# Nanobody variants against an ANTAR domain-containing protein

The target is an ANTAR domain-containing protein from Intrasporangiaceae.

Target sequence: MTRQQDADAQMAERVALLRNKVTNLELALEHSRDIGVAMGILMATEKVTRDCAFGMLSTISQNQNRKLYVVARQVIETGTMPVAEKPPA

Starting nanobody, numbered sequentially rather than by an antibody scheme: QVQLVESGGGLVQPGGSLRLSCVASGFTSDPYFMNWFRQAPGKEREFVAGVNGLSGSTYYADSVKGRFTVSRDDAKNTVYLQMNSLKPEDTGVYYCKRFTVVRLESLWGQGTQVTVSS

Nothing here is measured: all structures and effects on binding are computed predictions.

## CDR2 and CDR3 contacts

Round 1 applies p.Asn52Asp to the starting design, the initial reference. The binder's Asn52, in CDR2, hydrogen-bonds to target Ser32. The variant is predicted to bind far worse and is dropped. It has no reliable pose. Aspartate keeps the shape of asparagine but adds a charge and cannot donate a hydrogen bond, either of which may matter here.

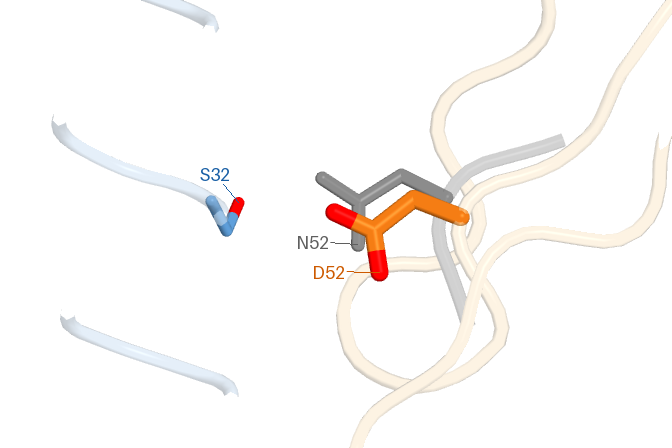
The p.Asn52Asp change overlaid on the reference pose near target Ser32, with the old side chain gray, the new one orange and target residues blue. These views use one predicted model apiece and draw its polar contacts as dashes; a bond that most other predictions lack is treated as absent in the text.

Round 2 makes p.Glu105Asp in CDR3, where the glutamate lies against target Lys67 and hydrogen-bonds to the backbone of Lys67 and Leu68. Here the change raises predicted binding, and the variant becomes the reference. Asp105 holds no persistent contact with the target, so the contacts do not explain the gain.

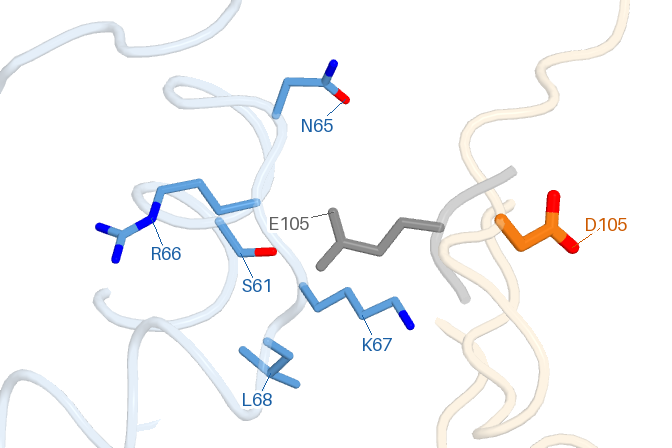
The p.Glu105Asp change beside target Arg66, Lys67 and Leu68.

Round 3 introduces p.Phe99Val at a CDR3 residue that rests on target Leu68. The expectation is that it strengthens binding, and it is carried forward with Asp105. Val99 has no stable target contact, and the hydrogen bond from binder Asn35 to target Ser58 disappears. A smaller side chain may let the loop settle more easily, though the contacts do not show this.

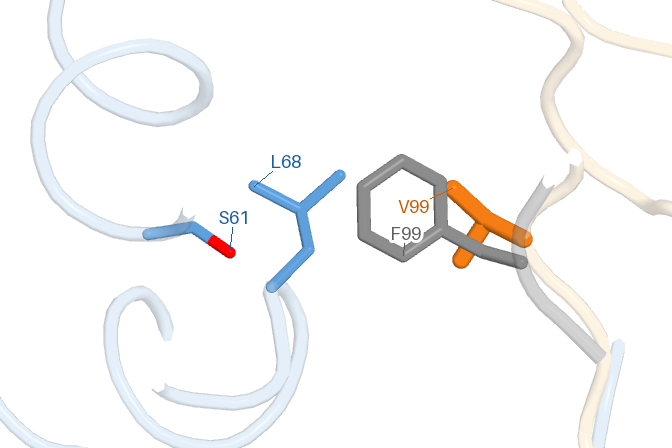
The p.Phe99Val change near target Ser61 and Leu68.

## Aromatic residues facing the target helices

Round 4 combines p.Phe33Met/p.Tyr59Trp/p.Lys97Gln. Phe33 in CDR1 contacts target Ile35, Phe54 and Leu68, and Lys97 in CDR3 grazes target Gln62. Tyr59 in CDR2 lies against target Met39, Arg50, Asp51 and Phe54 and hydrogen-bonds to Arg50. The variant is predicted to bind far worse and is discarded. No dependable pose emerges. Altering both rings around target Phe54 could spoil the fit, but the changes cannot be separated.

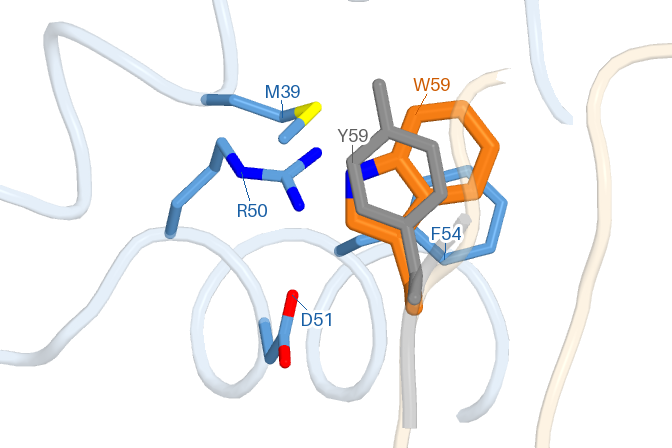
The p.Tyr59Trp change among target Met39, Arg50, Asp51 and Phe54.

Round 5 tests p.Tyr32Arg/p.Ser57Ile/p.Thr58Gly. Tyr32 in CDR1 covers target Ala28 and His31, hydrogen-bonding to the latter. In CDR2, Ser57 brushes target Arg50, and the Thr58 backbone hydrogen-bonds to it. Here the combination sharply lowers predicted binding, and the reference stands. The docking is uncertain; loss of the ring and a backbone loosened by glycine are both plausible causes.

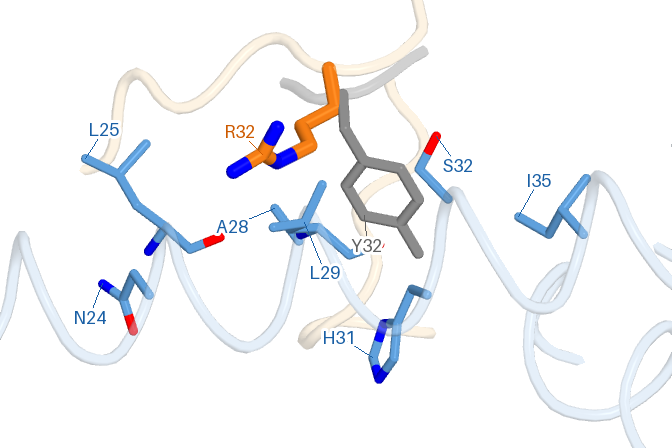
The p.Tyr32Arg change overlaid on the reference pose near target Ala28, His31 and Ser32.

## Margins of the binding loops

Round 6 makes p.Ser29Phe/p.Val99Phe/p.Asp105Arg. Ser29 in CDR1 only skims target Asn24, and neither Val99 nor Asp105 holds a steady contact. The expectation is weaker binding, so the set is not kept. Phe99 regains target Leu68, while Phe29 and Arg105 find no lasting partner. Binder Asn35 recovers its bond to target Ser58, but binder Tyr59 loses its bond to Arg50. An arginine near target Lys67 may be unfavorable, although it is not tested alone.

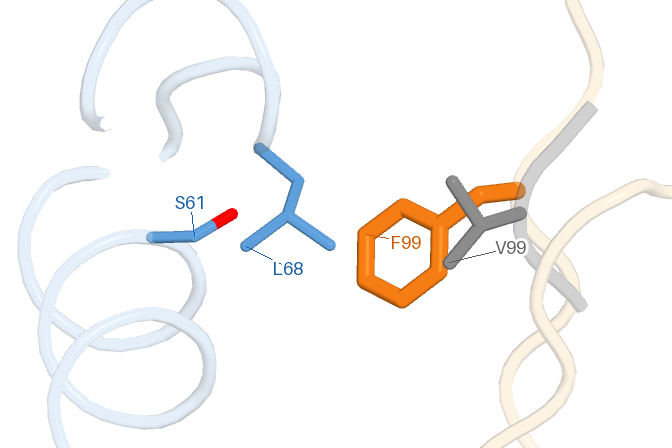
The p.Val99Phe change near target Ser61 and Leu68.

Round 7 combines p.Thr28Ile/p.Ser55Thr/p.Thr100Asp, spread across CDR1, CDR2 and CDR3. Of the original residues, only Thr100 reaches the target, lightly, at Lys67. The variant is predicted to bind far worse and is dropped. Thr55 grazes target Ser32, while Ile28 and Asp100 have no stable contacts. Binder Tyr32 leaves target Ala28 and His31; the binder's Val101 backbone and Leu104 engage His31 instead, and its Val102 meets target Asn24. This rearrangement appears to be a poor exchange.

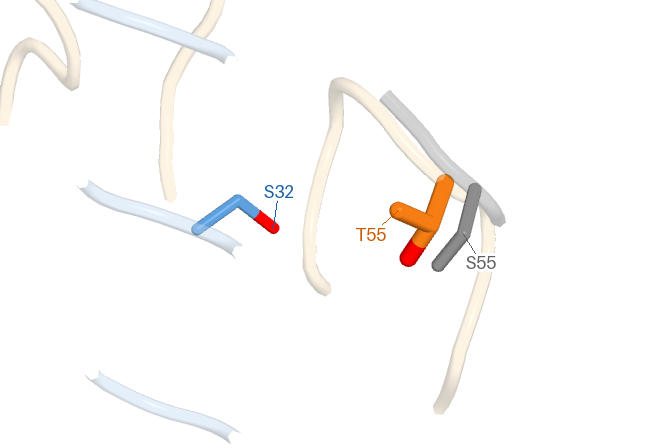
The p.Ser55Thr change beside target Ser32.

Round 8 introduces p.Leu104Phe at a CDR3 position with no persistent target contact. Here the change lowers predicted binding and is not retained. Phe104 reaches target His31, Ile35, Lys67, Leu68 and Tyr69. Binder Pro31 gains target Ala28, and binder Val101 and Val102 engage the target as in round 7, but Tyr32 again loses its hold. The new ring probably displaces a more useful interaction than it supplies.

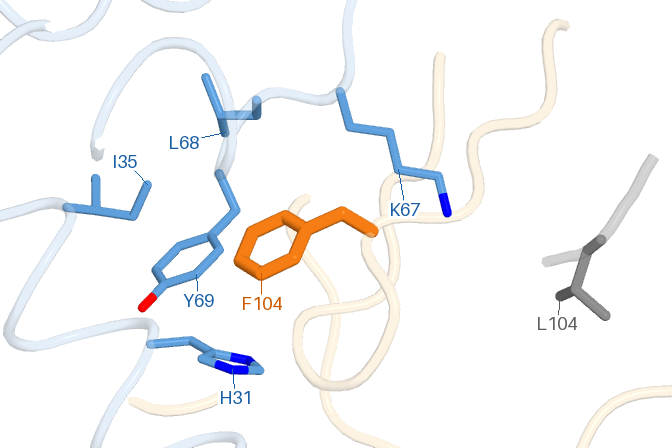
The p.Leu104Phe change among target His31, Ile35, Lys67, Leu68 and Tyr69, with the old binder overlaid on the new pose.

Round 9 tests p.Ser29Glu at the CDR1 serine that skims target Asn24. The expectation is that it greatly weakens binding, and the reference is unchanged. Glu29 forms a salt bridge with target Lys21, while binder Tyr59 loses its hydrogen bond to target Arg50. An exposed ion pair may be worth little, but the contacts do not readily explain so large a drop.

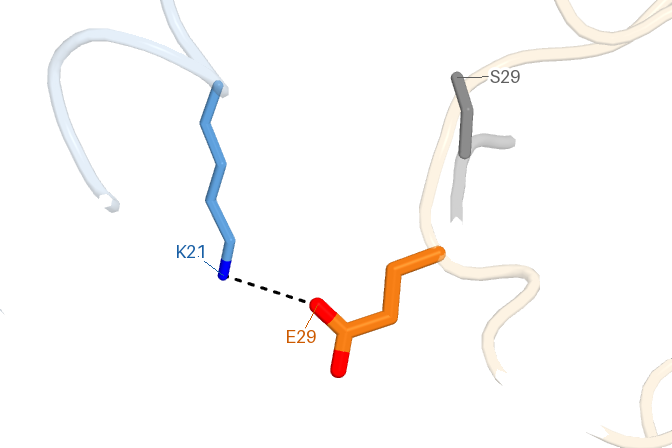
The p.Ser29Glu change beside target Lys21, with the old binder overlaid on the new pose.

## Around target Ser32, Phe54 and Lys67

Round 10 makes p.Asn52Ile/p.Tyr59Val/p.Val102Ile. Asn52 bonds to target Ser32, Tyr59 occupies the patch around target Arg50 and Phe54, and Val102 in CDR3 lightly touches target Asn24. The variant is predicted to bind far worse and is discarded. It cannot be placed with confidence, perhaps because neither new CDR2 side chain can hydrogen-bond.

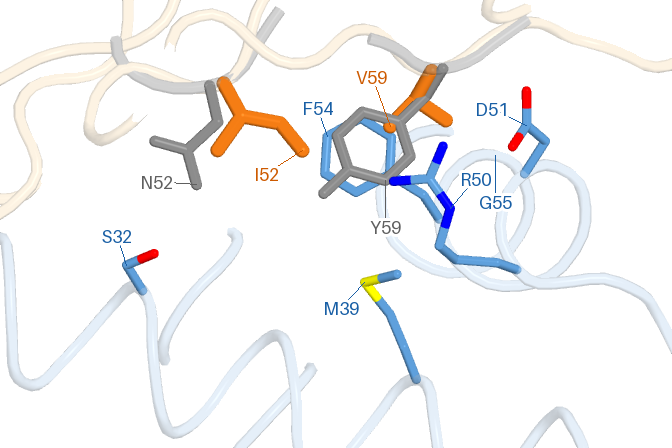
The p.Tyr59Val and p.Asn52Ile changes overlaid on the reference pose near target Ser32, Met39, Arg50 and Phe54.

Round 11 applies p.Asp105Glu, restoring the starting residue where the aspartate has no steady contact. Here the change sharply lowers predicted binding, and Asp105 stays. No reliable pose results. This variant differs from the start only by Val99, so the benefit of that valine seems to depend on the shorter acid at 105.

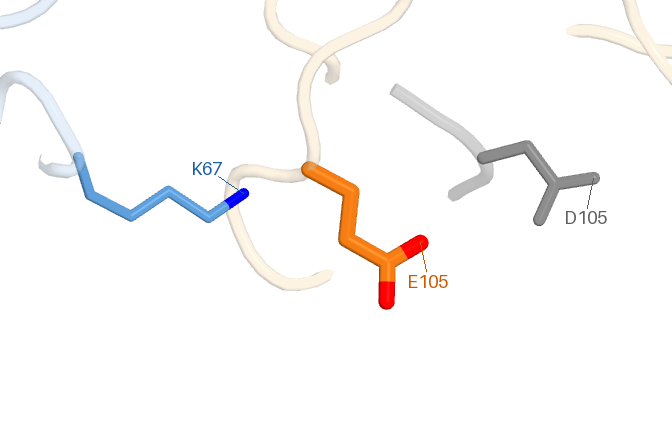
The p.Asp105Glu change overlaid on the reference pose near target Lys67.

Round 12 combines p.Asp30Gln/p.Asn35Leu/p.Tyr59Leu. In CDR1, Asp30 brushes target Lys21 and Asn35 rests on target Phe54, which binder Tyr59 also contacts alongside Met39, Arg50 and Asp51. The expectation is much weaker binding, and the set is dropped. The pose is unresolved. Leucines may suit this partly polar surface poorly, though no single change can be blamed.

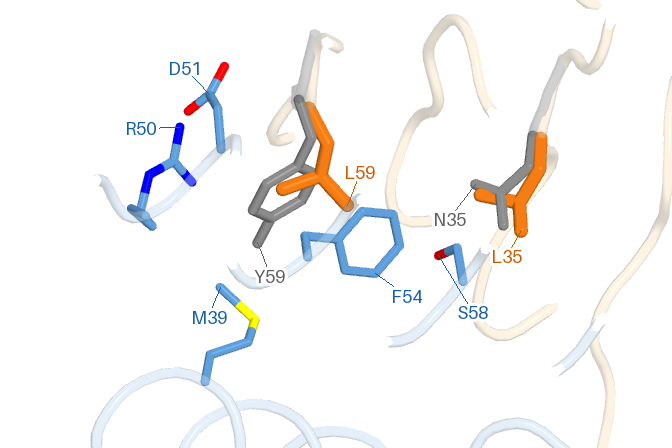
The p.Tyr59Leu and p.Asn35Leu changes overlaid on the reference pose near target Arg50, Phe54 and Ser58.

Round 13 tests p.Asn52Ile alone, replacing the amide that bonds to target Ser32. The variant is predicted to bind far worse and is not kept. It has no dependable pose, so this change alone could account for round 10. Together with round 1, this suggests that the position needs a small, neutral hydrogen-bonding side chain.

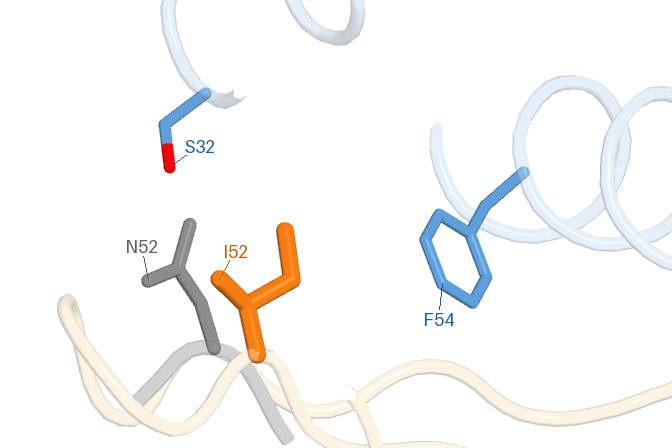
The p.Asn52Ile change near target Ser32 and Phe54.

Round 14 makes p.Asn35Arg/p.Leu54Phe/p.Tyr59Trp. The binder's Asn35 and Tyr59 both touch target Phe54, while its Leu54, in CDR2, lies on target Ala28 and Leu29. Here the combination greatly lowers predicted binding, and the reference stands. The docking is again uncertain. Every replacement is larger than the original, so crowding is a reasonable inference.

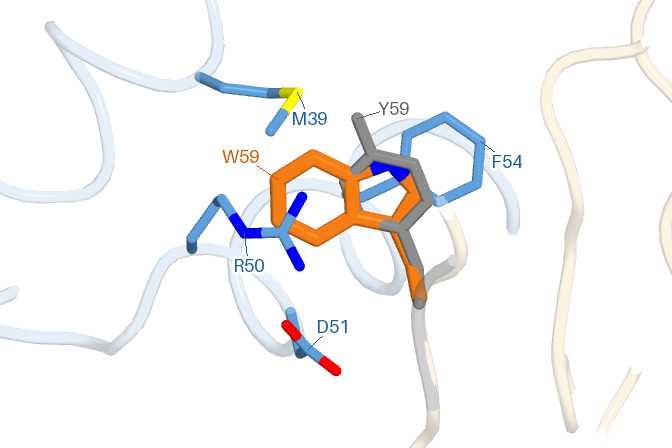
The p.Tyr59Trp change overlaid on the reference pose among target Met39, Arg50, Asp51 and Phe54.

## The rim and center of the interface

Round 15 combines p.Ser29Glu/p.Ser55Asp/p.Val102Ser. Ser29 and Val102 each graze target Asn24, and Ser55 has no stable contact. The expectation is stronger binding, and the variant becomes the reference, retaining Val99 and Asp105. Glu29 still only skims Asn24, and Asp55 has no lasting partner. The Ser102 backbone hydrogen-bonds to target Lys67, which in this design also forms a salt bridge with binder Asp105. Better seating of CDR3 may explain the gain, but no change earns individual credit. Given round 9, the effect of Glu29 appears to depend on the accompanying changes.

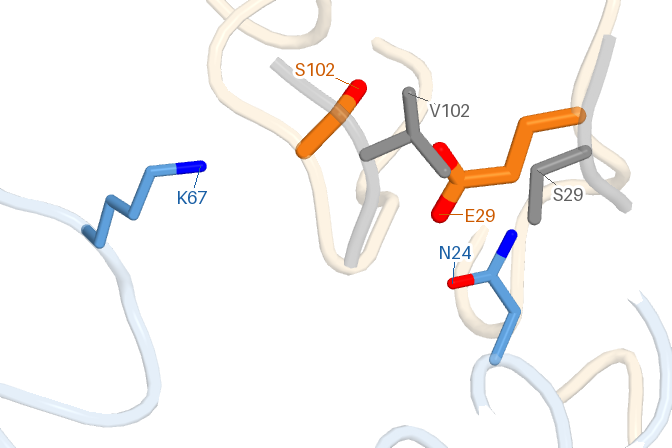
The p.Val102Ser and p.Ser29Glu changes with target Asn24 and Lys67.

Round 16 introduces p.Tyr59Pro at the tyrosine that spans target Met39, Arg50, Asp51 and Phe54. The variant is predicted to bind far worse and is discarded. Pro59 keeps only Asp51 and Phe54. Binder Glu29 gains a hydrogen bond to target Asn24, but the bonds from binder Asn52 to target Ser32 and from binder Thr58 to target Arg50 vanish. Proline probably disturbs the neighboring CDR2 backbone as well as removing the aromatic ring and its hydroxyl.

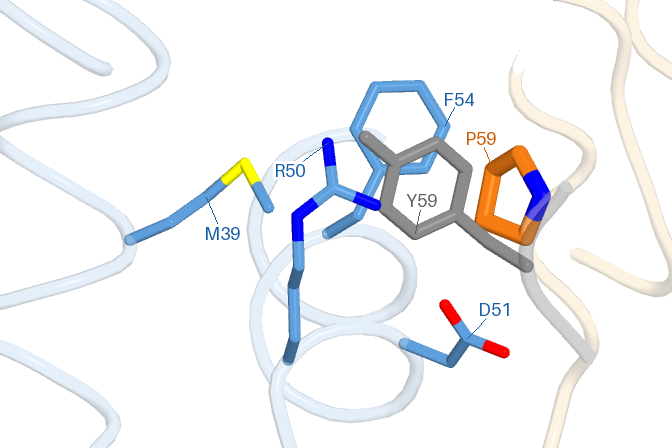
The p.Tyr59Pro change among target Met39, Arg50, Asp51 and Phe54.

Round 17 tests p.Tyr32Phe/p.Tyr59Ser/p.Val99Thr. Tyr32 and Tyr59 contact and hydrogen-bond to target His31 and Arg50, respectively, and Val99 now lightly touches target Leu68. Here the set sharply lowers predicted binding and is dropped. No trustworthy pose is found. Losing the hydroxyl at 32 or the ring at 59 could be responsible.

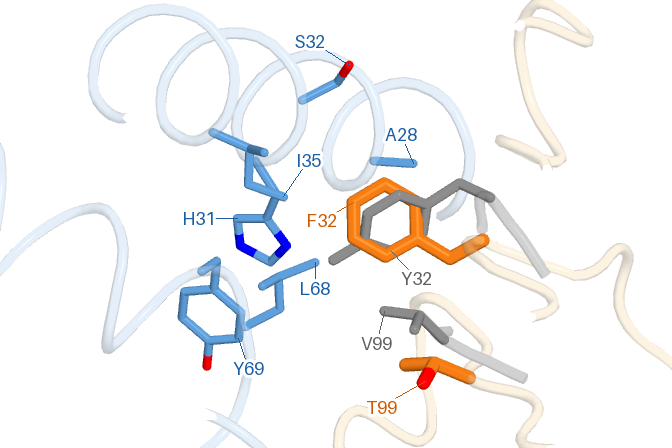
The p.Tyr32Phe and p.Val99Thr changes near target Ala28, His31, Ile35 and Leu68.

Round 18 applies p.Asp105Glu to the current reference, where the aspartate pairs with target Lys67. The expectation is that it greatly weakens binding, so Asp105 remains. Glu105 holds no steady contact, and binder Tyr32 releases target Ala28 and His31. The binder's Val101 backbone bonds to His31, while its Pro31 and Ser102 meet target Leu25 and Asn24, respectively. Since the charge is unchanged, side-chain length probably matters to how CDR3 sits.

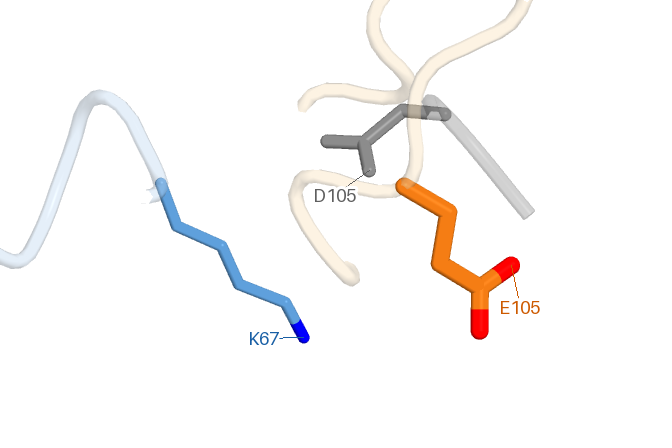
The p.Asp105Glu change beside target Lys67.

Round 19 makes p.Glu29Asn/p.Asn35Arg/p.Asp105Gly. Glu29 skims target Asn24, Asn35 rests on target Phe54, and Asp105 forms the salt bridge to target Lys67. The variant is predicted to bind far worse and is not kept. It lacks a reliable pose. Glycine cannot form the ion pair, and arginine may crowd the center, but their effects are not isolated.

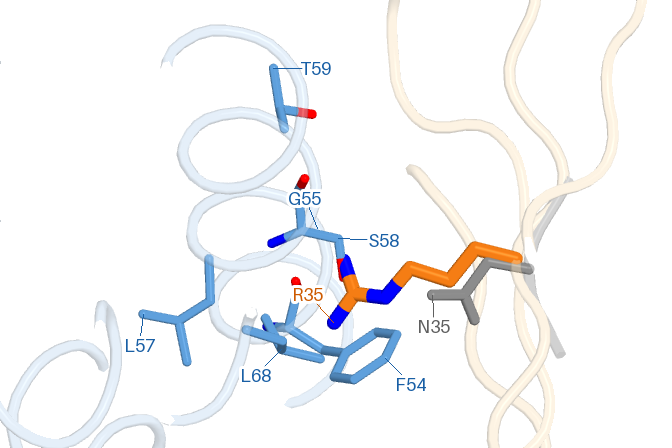
The p.Asn35Arg change overlaid on the reference pose near target Phe54, Ser58 and Leu68.

## The interface as a whole

The best design is the round 15 variant, which carries p.Ser29Glu/p.Ser55Asp/p.Phe99Val/p.Val102Ser/p.Asp105Glu reversed, that is, p.Glu105Asp at the last of these positions. It is predicted to bind far better than the start, with moderate confidence in the modelled interface.

Final sequence: QVQLVESGGGLVQPGGSLRLSCVASGFTEDPYFMNWFRQAPGKEREFVAGVNGLDGSTYYADSVKGRFTVSRDDAKNTVYLQMNSLKPEDTGVYYCKRVTVSRLDSLWGQGTQVTVSS

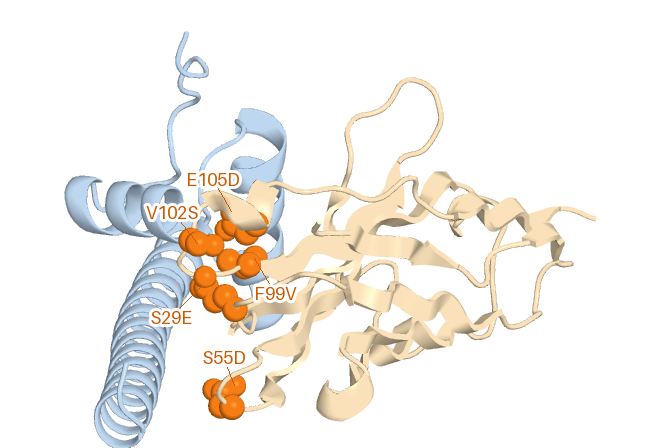
The final complex, with the target pale blue, the binder pale orange and side chains that differ from the start shown as orange spheres.

The predictions favor preserving the CDR1 and CDR2 core. Single changes support a neutral amide at binder position 52, facing target Ser32, and tyrosine over proline at 59, facing target Arg50 and Phe54. Every other replacement of Tyr59 also accompanies a large predicted loss, though always alongside other changes. Binder Tyr32 appears to belong against target His31, since predicted binding falls whenever it is displaced. Binder Phe33, Asn35 and Leu54 are altered only in combinations, so the case for keeping them is weaker. The framework contributes too, with Phe37, Phe47 and Trp108 against the target helix running from Phe54 to Gln62 and Lys65 paired with target Asp51, but these positions are untested.

In CDR3, the predictions favor compact side chains near target Lys67 and Leu68: aspartate at 105, valine at 99 when that aspartate is present, and serine at 102 in company with Glu29 and Asp55. They disfavor a charged or hydrophobic replacement at 52, glutamate at 105 and phenylalanine at 104. A new ring contact or salt bridge at the rim is best avoided when it costs the interactions of the binder's Tyr32 or Tyr59.